# Substitutions in a nanobody against a TubC docking domain-containing protein

The surface covered by this nanobody was mostly helical, with exposed hydrophobic side chains set among charged and polar ones. It belongs to the TubC N-terminal docking domain-containing protein of a Peptococcaceae bacterium.

Target sequence: MLAHELLNRLKKAGCEVRVDGETIKVRGGALTDDLRQAIRQNKPHLLAYLQEQAINTLLIKTHNRIKPCQFTKEPLTWAVEHDRRDISYALFEAEVNFSGAVLGKRIDEASHWADRLAAAWERLYASSRAVS

Starting nanobody: EVQLVESGGGLVQPGGSLRLSCAASGRTSELDSAGWFRQAPGQEREFVALIIFESGRTDYSDSAKGRFTISRDNAKNTVYLQMNSLKPEDTGVYFCAAANFGELGNGYWGQGTQVTVSS

Structure prediction before any mutation:
Amino acid sequence: MLAHELLNRLKKAGCEVRVDGETIKVRGGALTDDLRQAIRQNKPHLLAYLQEQAINTLLIKTHNRIKPCQFTKEPLTWAVEHDRRDISYALFEAEVNFSGAVLGKRIDEASHWADRLAAAWERLYASSRAVS
Amino acid sequence: EVQLVESGGGLVQPGGSLRLSCAASGRTSELDSAGWFRQAPGQEREFVALIIFESGRTDYSDSAKGRFTISRDNAKNTVYLQMNSLKPEDTGVYFCAAANFGELGNGYWGQGTQVTVSS
């Protein structure tokens, strides 16, 4: 059974399904013995699917937050040239840590660094408006 | 798709020097910056230095400024950290990182190299 098909069956049964680290949490709904067995038999695939969906959602949300602030293709260069090394540190650290958390499927950590990255872009953008 | 491999760590006496290397392989043409971070046991990873590839501009943490120099060899896709006047508080695992700020989630870590400064 494909992971998205199992998730759709769980949702149709009224279940709320979440990933928490390496754990699948199912709340509510009419969780039949058939559905319980399907979850047990497909847990690794369902877990991977849920993690991928959560990461993709986070990427879209983060992109939408950053895009209005992208006044330059070279944010580190701008920050260093304008003596905003506090922002260049924040940008670099957040981008690399976000990428590492995404690769490692550590969703809460990825969300933390996504927020830091977006905040650093917002600070950079605010600084560019103050200079001009 | 990018792999970073650090080398050059080791044991050195206070006041000594080490040169760390970070060799990049894979889809490296998209990278626009690199840096060094370090982590002492039980501590959070901290920023040490960065270099911007196009401009060659560099920046350093307060603890590294004046003692450490980051540089890049474009032909070898390799970034260096020259560490002089080493102190015991410089002890830790040094990680190379590289990124491309044109795409979200396009940053890479190396596996780290141990630096130990002890008398």

Residues are numbered sequentially along each chain, with no antibody numbering scheme. Every structure and binding effect described here was computed, not measured. Each step altered the current lead, meaning the best design up to that point, and was compared with it.

## Gly107→Phe

The backbone of Gly107, in the binder's CDR3 loop, hydrogen-bonded to target Ser99. With phenylalanine there, the nanobody was predicted to bind far more weakly, and the starting design remained the current lead. No reliable binding arrangement emerged. Glycine lets a backbone approach another surface closely, and a ring may have prevented that.

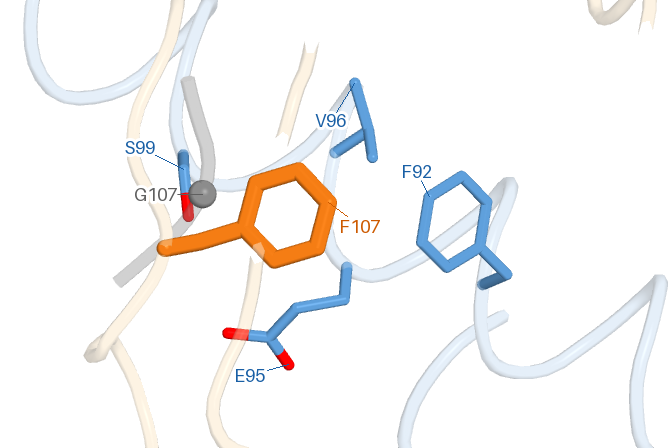
Gly107→Phe near target Phe92, Glu95, Val96 and Ser99, with the old side chain gray, the new one orange and target residues blue. Only one of the repeated predictions is pictured each time, with dashes for its possible hydrogen bonds; the text follows the consensus of the predictions, so the two can differ.

## Gly105→Glu

Binder Gly105, also in CDR3, made backbone hydrogen bonds to target Glu95 and Ser99. The glutamate variant was predicted to bind more weakly and was dropped. It touched target Leu59 and kept the Glu95 bond but lost the one to Ser99, perhaps because making room for a side chain shifted the loop.

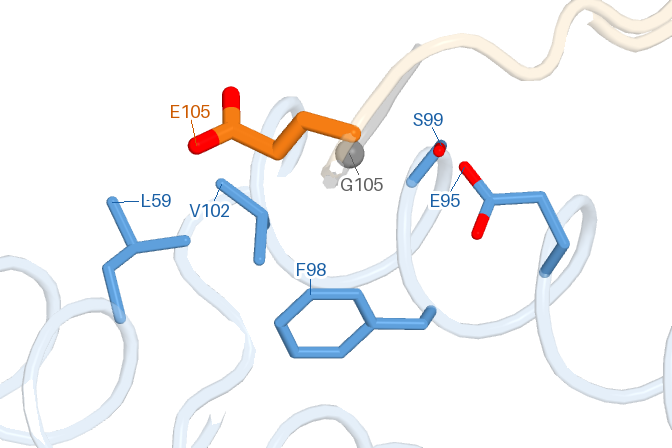
Gly105→Glu with target Leu59, Glu95, Phe98 and Ser99.

## Ala98→Gly

Ala98 in CDR3 only grazed target Val96. Removing its methyl group left predicted binding about the same, so alanine stayed. Glycine lay at the fringe of target Phe92 and Val96. Gains elsewhere, including a salt bridge from binder Asp62 to target Arg85, may have offset lost contacts with target Phe92 and Leu59.

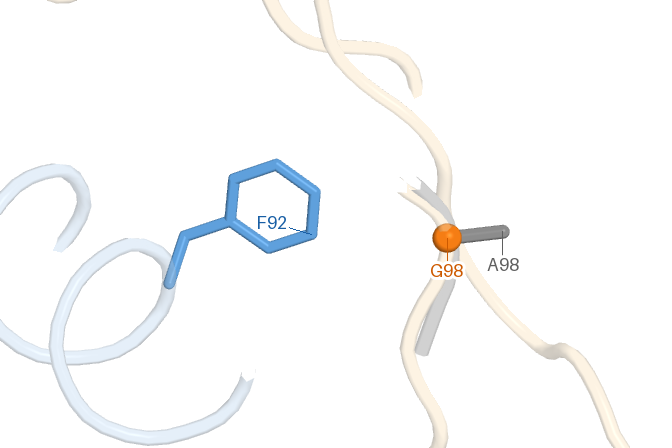
Ala98→Gly beside target Phe92.

## Ser33→Trp

Ser33 in CDR1 rested against target Phe92. Tryptophan gave weaker predicted binding and was not kept. It reached target Leu76, Phe92, Glu95 and Val96, but binder Phe101 lost Phe92, binder Leu104 lost target Leu59, and binder Asn106 lost its bond to Glu95. The large ring probably won its contacts at CDR3's expense.

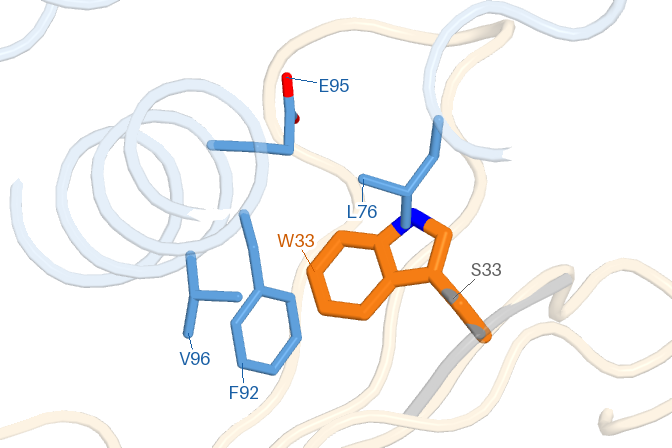
Ser33→Trp among target Leu76, Phe92, Glu95 and Val96.

## Gly35→Leu/Glu54→Val/Phe101→Tyr

Gly35 in CDR1 brushed target Phe92, and Glu54 in CDR2 sat near the like-charged target Glu74. Phe101 in CDR3 lay against target Pro75, Leu76, Leu91, Phe92 and Glu95. Together, these substitutions were predicted to weaken binding greatly and were discarded. The complex could not be modelled with confidence. Leucine's bulk or tyrosine's hydroxyl might have fitted poorly, but no single substitution could be blamed.

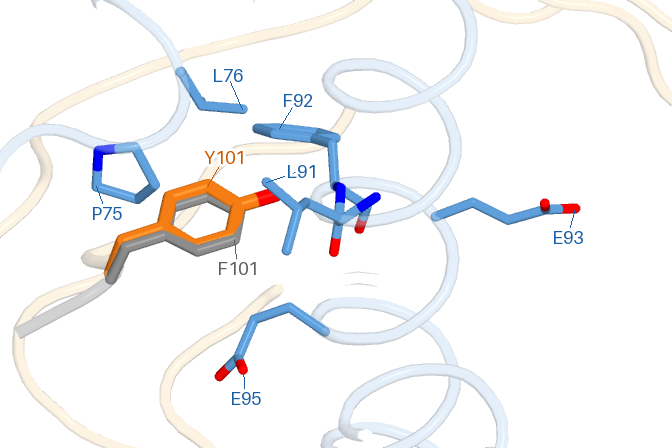
Phe101→Tyr with target Pro75, Leu76, Leu91, Phe92 and Glu95.

## Ala99→Leu

Ala99 in CDR3 made slight contact with target Phe92, Glu95 and Val96. The leucine version was predicted to bind more weakly, leaving the current lead in place. Leucine pressed on all three, yet binder Ser33 and Phe101 lost Phe92, and binder Asn106 lost its Glu95 bond. As with Trp33, added bulk seemed to displace useful neighbors.

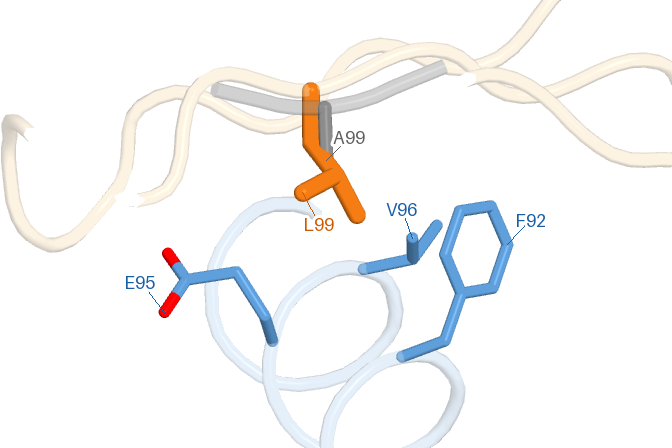
Ala99→Leu against target Phe92, Glu95 and Val96.

## Ala34→Trp

Ala34 in CDR1 was only marginally in touch with target Phe92. Predicted binding was essentially unchanged with tryptophan, which was not adopted. Its contact with Phe92 was just as faint, suggesting that the side chain pointed away from the interface.

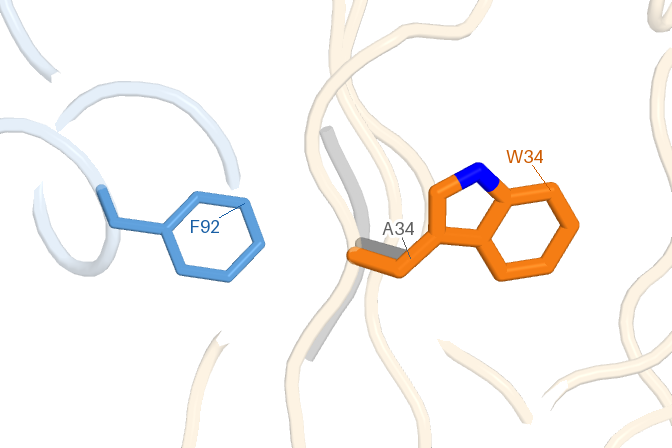
Ala34→Trp near target Phe92.

## Phe101→Met

This step changed only binder Phe101, whose ring met target Pro75, Leu76, Leu91, Phe92 and Glu95. The methionine variant was predicted to bind more tightly and became the current lead. Methionine kept all those contacts except Pro75. In the binder's framework, Phe37 gained target Val96 and Trp109 gained target Asn97. A flexible hydrophobic chain may have filled this site while letting the rest of the nanobody settle closer.

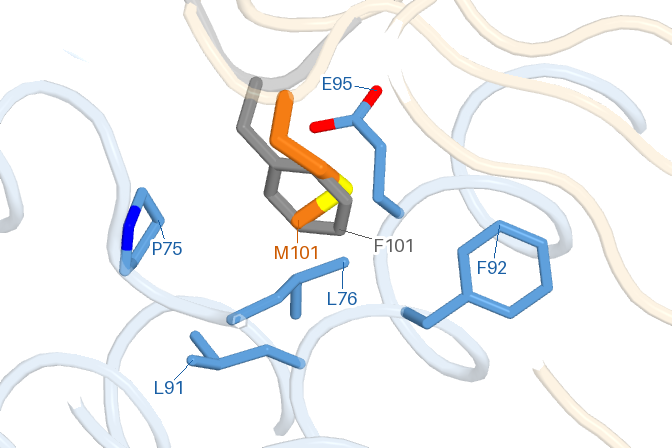
Phe101→Met amid target Pro75, Leu76, Leu91, Phe92 and Glu95.

## Leu104→Pro

Leu104 in CDR3 leaned on target Leu59, Thr62, His63 and Phe98. Proline made no appreciable difference to predicted binding, so the current lead kept leucine. Proline touched target His63 and Ile66, with a backbone hydrogen bond to His63. Binder Gly102 gained a backbone bond to target Gln70 and binder Met101 reached target Pro75, while binder Trp109 lost target Asn97. The loop apparently traded one set of contacts for a comparable one.

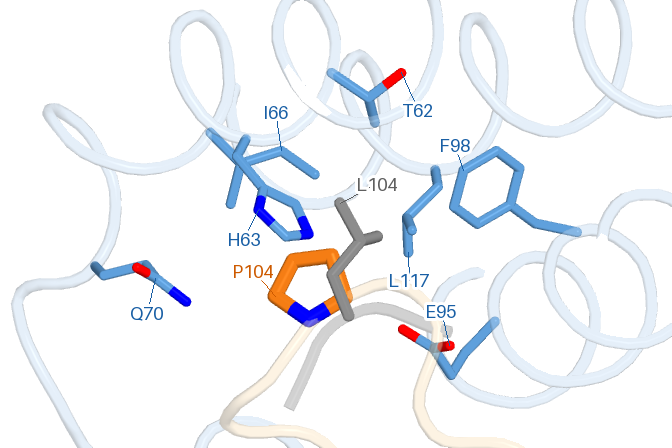
Leu104→Pro with target Thr62, His63, Ile66, Gln70 and Phe98.

## Arg57→Lys

In the current lead, Arg57 of CDR2 lay against target Val80. The lysine variant was predicted to bind about as tightly and was set aside. Lysine touched target Val80 and Glu81, and one long, positively charged side chain probably served as well as the other.

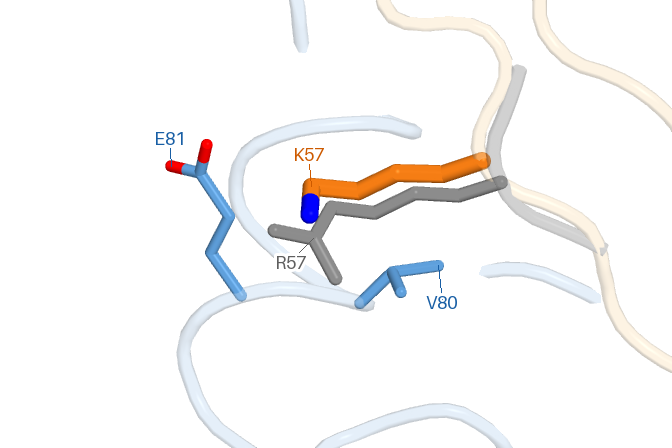
Arg57→Lys beside target Val80 and Glu81.

## Ile52→Phe/Met101→Phe/Gly105→His

Ile52 in CDR2 contacted target Leu76. Binder Met101 met target Leu76, Leu91, Phe92 and Glu95, and binder Gly105 bonded to target Glu95 and Ser99. Much weaker binding was predicted for the combination, which was dropped. It yielded no trustworthy model of the complex. Restoring Phe101 undid an earlier gain and the other rings may have crowded the interface, but their separate effects were unknown.

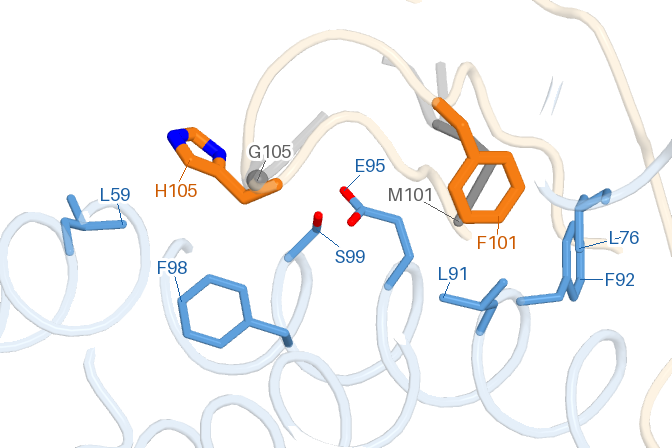
Met101→Phe and Gly105→His with target Leu59, Leu76, Leu91, Phe92, Glu95 and Ser99.

## Gly107→Tyr

Binder Gly107 still held its backbone bond to target Ser99. Tyrosine was predicted to make binding far weaker, and glycine stayed. As with phenylalanine, the nanobody could not be placed reliably, consistent with too little room for a ring here.

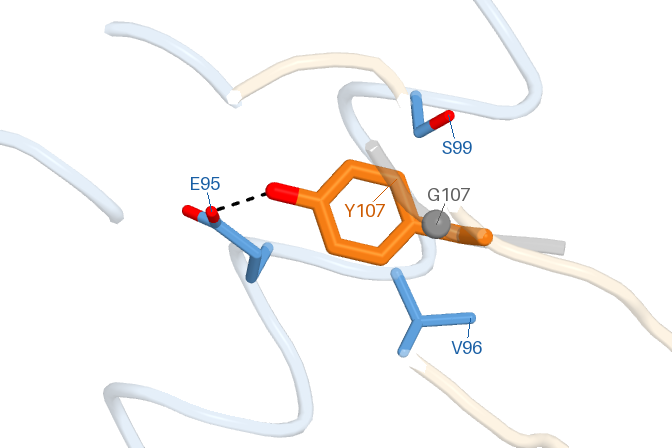
Gly107→Tyr near target Glu95, Val96 and Ser99.

## Ile52→Pro/Asp59→Glu/Gly107→Arg

In CDR2, Ile52 touched target Leu76, while Asp59 contacted target Arg85 and hydrogen-bonded to target Ser88. Binder Gly107 bonded to target Ser99. This variant was predicted to bind much more weakly and went no further. Its position on the target was uncertain. Losing Gly107 was a plausible cause, given the earlier steps, though the CDR2 substitutions could have contributed.

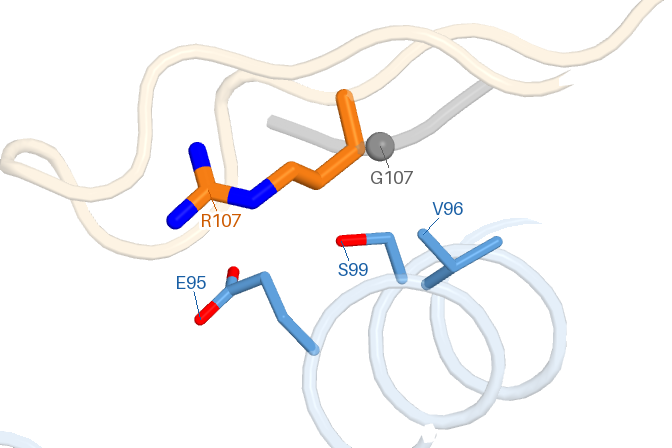
Gly107→Arg near target Glu95, Val96 and Ser99.

## Gly105→Pro

Binder Gly105 linked CDR3 to target Glu95 and Ser99 through its backbone. With proline, predicted binding was weaker, and the current lead stood. Proline touched target Leu59 and Ser99 but made neither hydrogen bond, and binder Leu104 lost target Leu59, Thr62 and His63. Proline lacks a backbone NH and, like glutamate, may have pushed the loop out of position.

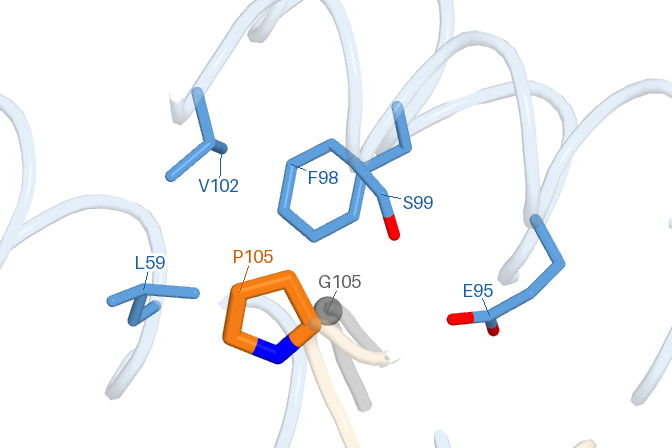
Gly105→Pro with target Leu59, Glu95, Phe98 and Ser99.

## Ile52→Val/Gly102→Asn/Leu104→Pro

Binder Ile52 touched target Leu76, and Gly102 in CDR3 had no lasting contact. Binder Leu104 lay against target Leu59, Thr62, His63 and Phe98. The triple variant was predicted to bind more tightly and replaced the current lead.

Valine kept Leu76, and proline met target Ile66. Asparagine bonded through its backbone to target Gln70, lay against target Lys73 and hydrogen-bonded to that residue's backbone. Binder Ser55 gained a hydrogen bond to target Thr77 and binder Arg57 a salt bridge to target Glu81, while binder Trp109 lost target Asn97. The new polar contacts may explain the gain. Proline alone had been neutral, but neither other substitution was tested singly, so the credit belonged to the set.

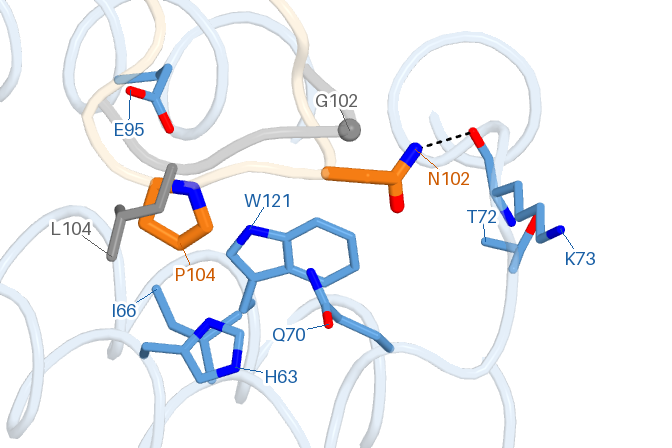
Leu104→Pro and Gly102→Asn with target His63, Ile66, Gln70 and Lys73.

## The final design

The best design carried Ile52→Val/Phe101→Met/Gly102→Asn/Leu104→Pro. It was predicted to bind far more tightly than the starting nanobody, with a confidently modelled interface.

Final nanobody: EVQLVESGGGLVQPGGSLRLSCAASGRTSELDSAGWFRQAPGQEREFVALIVFESGRTDYSDSAKGRFTISRDNAKNTVYLQMNSLKPEDTGVYFCAAANMNEPGNGYWGQGTQVTVSS

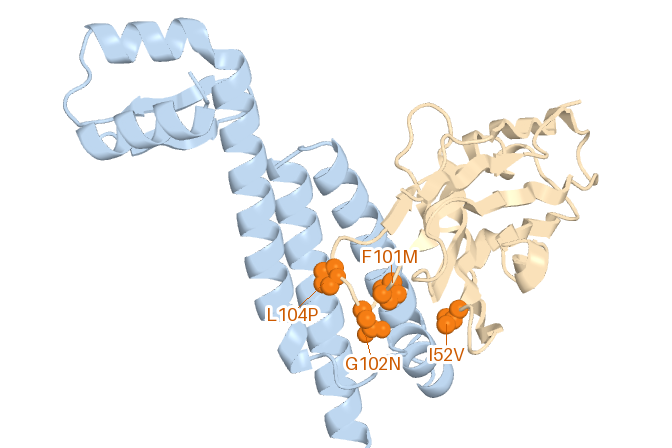
The final complex, with the target pale blue, the binder pale orange and side chains that differ from the start as orange spheres.

## What this target wants from a binder

The predictions favored hydrophobic cover for target Leu76, Tyr89, Leu91, Phe92 and Val96. Binder Phe37, Phe47, Leu50, Val52, Met101 and Trp109 supplied it, with flexible methionine preferred to phenylalanine at 101.

They also favored glycine at binder positions 105 and 107, which with Asn106 formed a stretch of backbone bonded to target Glu95 and Ser99. Around this core, the best model placed binder Arg57 opposite target Glu81 and binder Asp59 opposite target Arg85, and lysine was tolerated at 57. Binder Asn102 and Pro104, favored only in combination with Val52, reached target Ile66, Gln70 and Lys73.

The predictions argued against replacing either glycine, especially Gly107, and against bulky side chains at binder positions 33 and 99, where extra contacts came at the cost of existing ones.